# Designing an antibody Fv against a thioredoxin-like protein

The target is a thioredoxin-like fold domain-containing protein from Chloroflexota, possibly one domain of a larger chain.

Target sequence: MNSETTAATEAAAGVAAGDTPPPPITLDIFITQHCGNCAYAHEVAADIRQRYPQIRVRLIDLQCTTEPIPEAVFATPTYLLNGRVWSLGNPSPTQIQETLATLCLH

Starting Fv: VH: EVKLEESGGGLVQPGGSLKLSCAASGFTFSNYAMSWVRQTPDKRLELVAATDSNERVTYYPDSVKGRFTISRDRAKNTLYLQMSSLKSEDTAMYYCTRGLEGSPYLFEYWGQGTLVTVSA VL: DIVMTQSQKFMSTSVGDRVTVTCKASQNIYSAVAWYQQKPGQSPKGLIYSASSRFSGVPDRFIGSGSGTDFTLTISNVQSGDLAEYFCQQYVQNPITFGAGTKLELK

Numbering runs sequentially along each chain, and binder residues carry the prefix VH or VL. The starting VL meets the target's G36–Y40 helix and N90 loop, while VH covers the loop around F74 and the strand bearing V85 and L88. All structures and effects here are computed, and none is measured.

## The CDR1 loops and VH CDR2

Round 1 introduces VH N31K, and the binder's predicted hold on the target loosens. The asparagine has no stable contact, and the variant cannot be placed reliably, so contacts do not explain the loss.

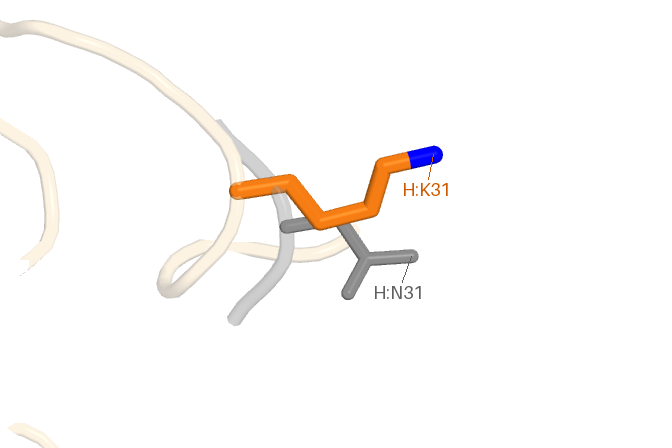
VH N31K, with no target residue near enough to draw; close-ups show old side chains in gray, new ones in orange and target residues in blue. Throughout, dashed lines are the polar contacts of just the one model drawn; the text goes by what most predictions agree on, which may be fewer bonds.

With VH A50P + VH Y59F + VL Y30F applied in round 2, predicted binding is greatly reduced. Originally VH A50 makes no stable contact, VH Y59 grazes target L88, and VL Y30 rests against target A39 and Y40. The variant's pose is uncertain; proline strain or the missing hydroxyls could be responsible.

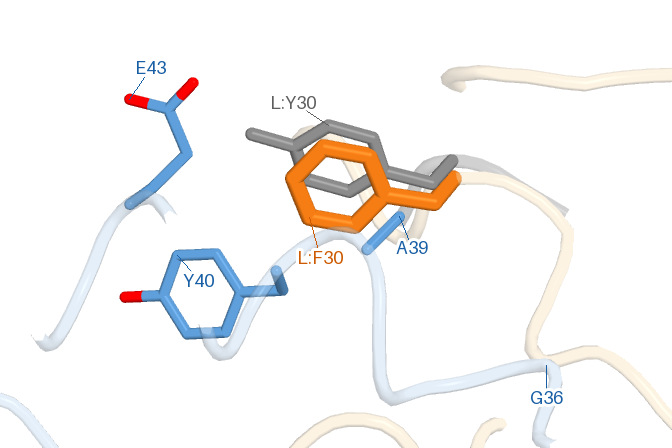
VL Y30F, overlaid on the earlier pose, beside target G36, A39, Y40 and E43.

## The CDR3 loops and their neighbors

Round 3 combines VH S103F + VL S31N + VL Q93H + VL N94Q, and the modelled association seems to improve. VH F103 exchanges a glancing contact with target A75 for packing against C35, while VL N31 still brushes G36. VL H93 adds target P93 to its Y40 and N90 contacts. VL Q94 keeps the hydrogen bonds to the target's L88 and N90 backbone, loses that to S87, and reaches P91. Broader packing may help, but the pose also shifts, and no mutation can be credited alone. All four carry forward.

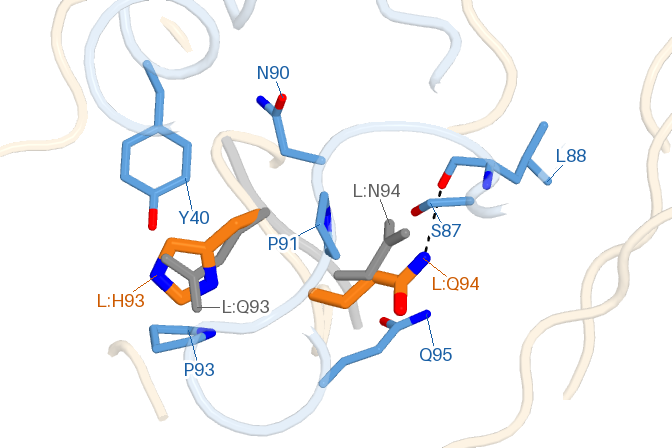
VL N94Q and VL Q93H among target Y40, S87, L88, N90, P91 and P93.

With VL Y91T in round 4, the predicted hold loosens. Threonine retains the backbone hydrogen bond to target N37 and adds another, but the tyrosine's packing on G36 and N37 disappears, as does that of VL A32 on N37. A polar contact apparently cannot replace the ring's coverage.

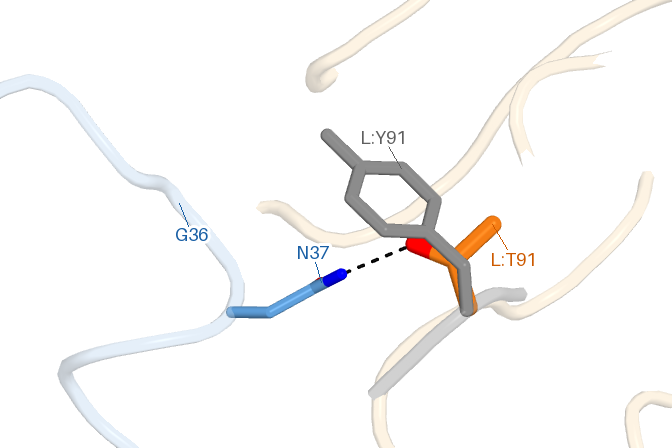
VL Y91T beside target G36 and N37.

Round 5 applies VH F103S + VL H93Q, and binding is expected to fall sharply. These reversions remove the rings lying against target C35 and against Y40, N90 and P93, and no dependable pose remains. At least one ring probably matters.

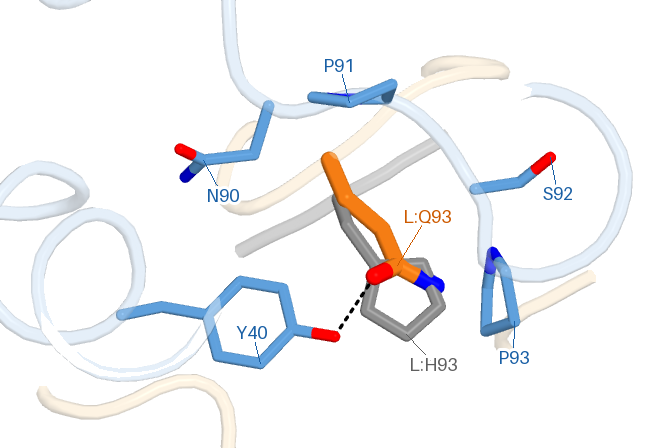
VL H93Q near target Y40, N90, P91, S92 and P93.

With VH N31H + VL V92P in round 6, the modelled association seems to deteriorate greatly. VH N31 only skims target F74, whereas VL V92 packs against Y40 and hydrogen-bonds to N90 through its backbone. Proline could distort that backbone, although the variant's placement is too uncertain to tell.

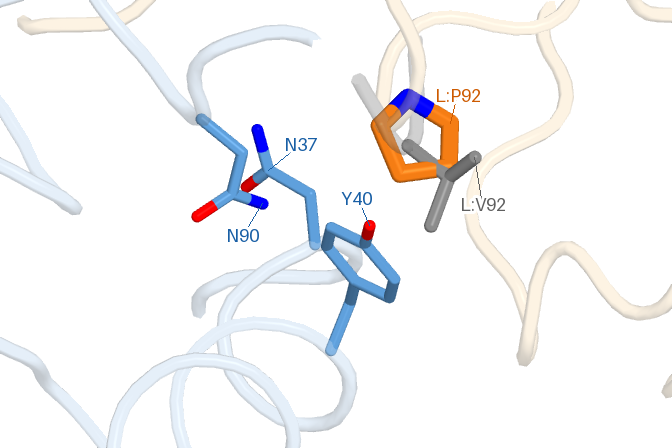
VL V92P, overlaid on the earlier pose, with target N37, Y40 and N90.

Round 7 brings VH N31K + VH G102F + VH P104H, and the predicted hold tightens. VH K31 drifts away from target F74, and VH F102 trades a backbone hydrogen bond with T76 for light contact along F74–T76. VH P104 packs only against target A75 and L88; histidine extends this to F74, T76 and G89 and hydrogen-bonds to T78 and the backbone of A75, P77 and G89. A ring that both packs and bonds plausibly suits this polar-lined recess. VL Q94 also bonds to target S87, while VH F103 leaves C35. All three mutations are kept.

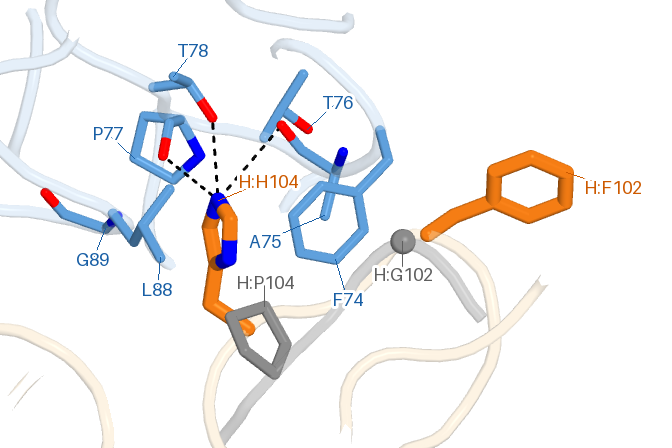
VH P104H and VH G102F against target F74–T78, L88 and G89.

With VH H104S applied in round 8, predicted binding is greatly reduced. Serine keeps only the target L88 contact and none of the hydrogen bonds, and VH V57 loses V85 and L88. This single change shows how heavily the model relies on histidine, presumably because serine is too short to span the recess.

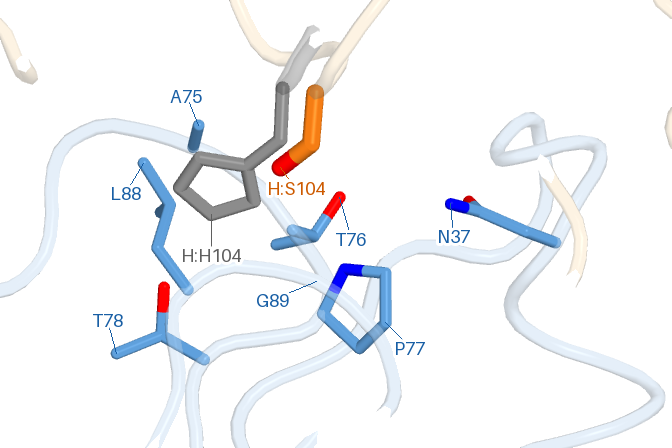
VH H104S amid target N37, A75–T78, L88 and G89.

## VH against the target's loop and strand

With VH Y32F + VH A33M in round 9, the modelled association seems to improve. VH F32 brushes target F74, where tyrosine had no stable contact. VH M33 keeps alanine's F74 contact and also reaches L88. Flexible methionine may fill this hydrophobic space better, even though VH H104 loses its bond to target G89. The pair joins the best design so far.

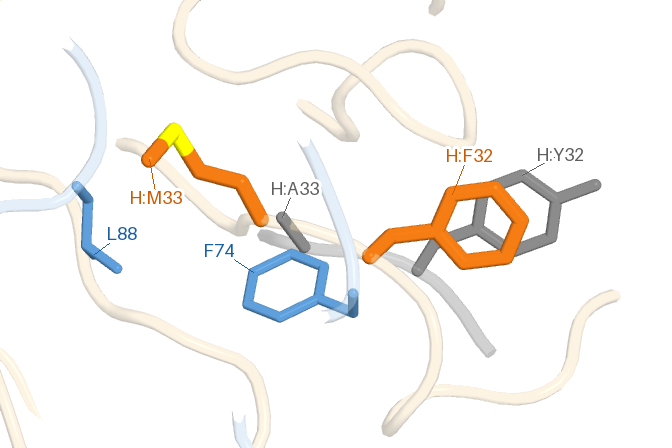
VH A33M and VH Y32F near target F74 and L88.

Round 10 makes VH T58K, and the predicted hold tightens. Threonine grazes target N2 and lysine makes no lasting contact, so the benefit is probably indirect. VH R56 gains packing on target A72 and V85, and VH V57 on W86, while VH M33 releases F74 and VH D52 releases L88. The lysine stays.

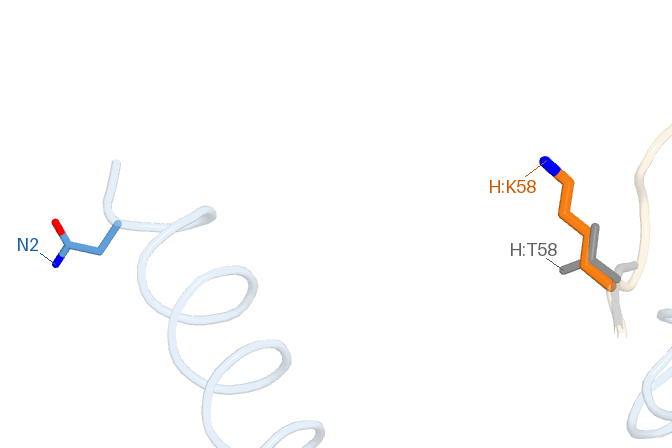
VH T58K with target N2.

## Both chains across the site

With VH M33F + VL Q94K applied in round 11, binding is expected to drop sharply. The pose changes and neither new residue holds a contact, forfeiting methionine's packing on target L88 and glutamine's network with S87, L88, N90 and P91. The rigid ring, the new charge or both may fit poorly.

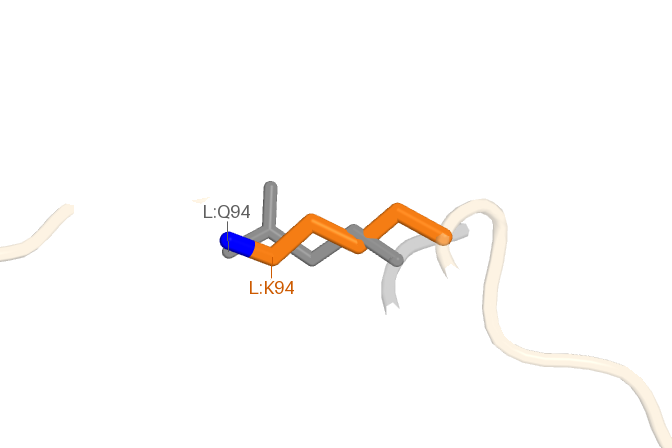
VL Q94K, with the old binder overlaid on the new pose and no target residue near enough to draw.

Round 12 tries VH F103S + VL H93L, and the modelled association seems to deteriorate. Both residues at VH 103 touch the target only lightly, near A75. VL L93 keeps target Y40 but loses N90, and VL Q94 slips off P91. Histidine may bridge helix and loop better, though the serine could share the blame.

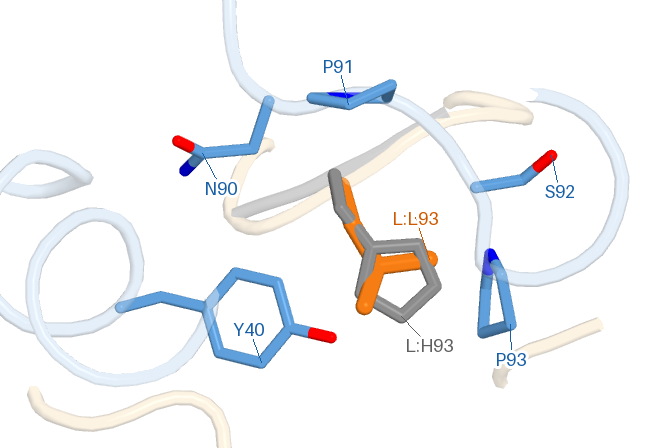
VL H93L near target Y40, N90, P91, S92 and P93.

With VH K31Y + VH F102L + VL Y30W in round 13, the predicted hold loosens. VH 31 grazes target F74 either way, and leucine preserves the backbone bond to T76 that VH F102 has by now regained. Tryptophan adds target G36 to the packing on A39, Y40 and E43 but loses tyrosine's hydrogen bond to E43, a possible cause of the decline.

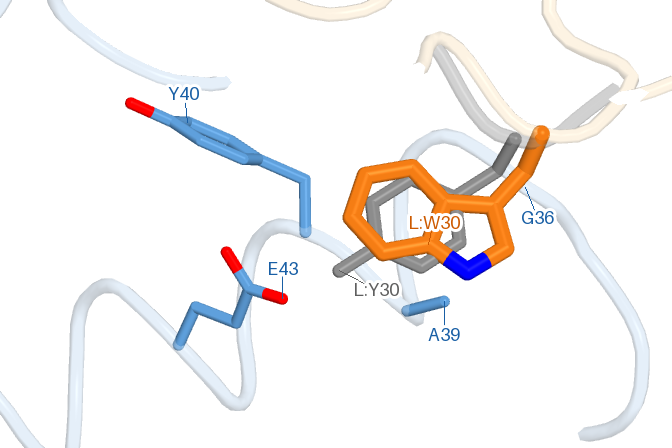
VL Y30W against target G36, A39, Y40 and E43.

With VH K31R + VH F32Y + VL H93Y + VL Q94F applied in round 14, predicted binding is greatly reduced. VH R31 still skims target F74, while VH Y32 loses it. VL Y93 retains target Y40 but not N90. VL F94 merely packs against N90, giving up P91 and all of glutamine's hydrogen bonds, which may be the main cost.

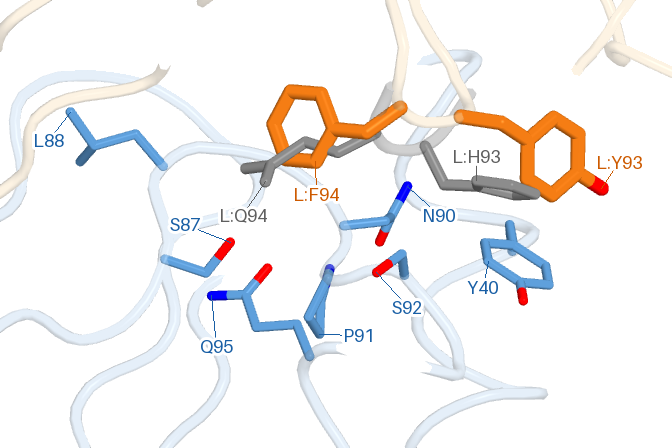
VL Q94F and VL H93Y among target Y40, S87, L88, N90, P91 and S92.

Round 15 combines VH R56H + VL A32R + VL V92A, and the modelled association seems to deteriorate greatly. Beforehand, VH R56 lies on target A72 and V85, VL A32 on N37, and VL V92 on N37 and Y40. No reliable pose emerges; crowding by the new arginine and lost packing are both plausible.

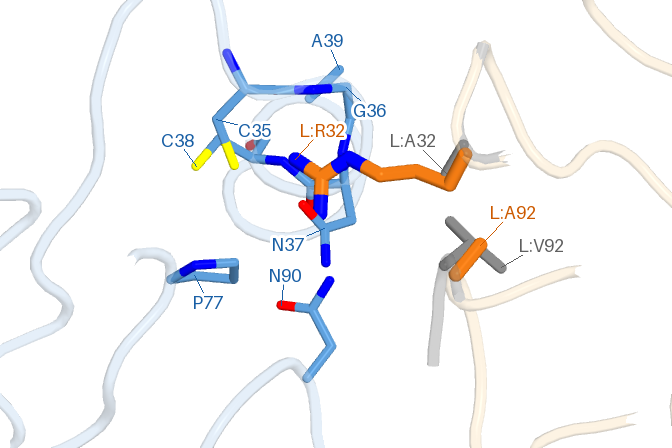
VL A32R and VL V92A, overlaid on the earlier pose, near target C35–A39, P77 and N90.

## What the target asks of a binder

The best design comes from round 10. It has a confidently modelled interface and is predicted to bind far better than the starting Fv.

Final Fv: VH: EVKLEESGGGLVQPGGSLKLSCAASGFTFSKFMMSWVRQTPDKRLELVAATDSNERVKYYPDSVKGRFTISRDRAKNTLYLQMSSLKSEDTAMYYCTRGLEFFHYLFEYWGQGTLVTVSA VL: DIVMTQSQKFMSTSVGDRVTVTCKASQNIYNAVAWYQQKPGQSPKGLIYSASSRFSGVPDRFIGSGSGTDFTLTISNVQSGDLAEYFCQQYVHQPITFGAGTKLELK

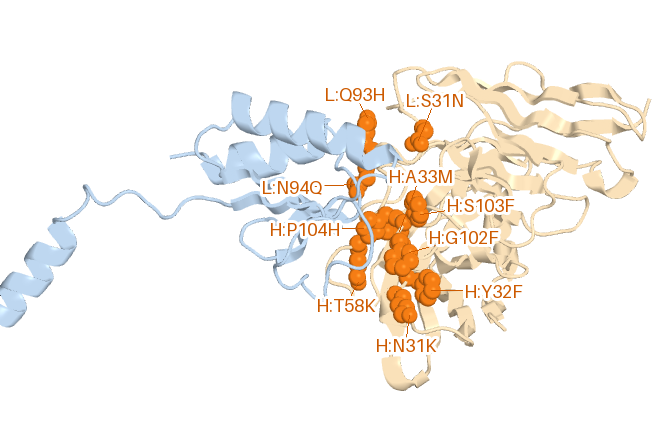
The final complex, with the target pale blue, the binder pale orange and side chains that differ from the start as orange spheres.

The predictions favor histidine at VH 104, packing between target F74 and L88 while hydrogen-bonding to T78 and the P77 backbone. They also favor an aromatic ring at VL 91 over target N37 and, indirectly, lysine at VH 58.

Evidence from combined mutations is less certain. It favors flexible, hydrophobic VH M33 against target L88, polar VL Q94 along S87–P91, VL H93 between Y40 and N90, and VL Y30 bonding to E43. VH R56 and VH V57 cover the target strand around V85.

The predictions argue against shrinking VH 104 or VL 91 and, more tentatively, against charged or aromatic residues at VL 94, bulk at VL 32 and proline at VL 92.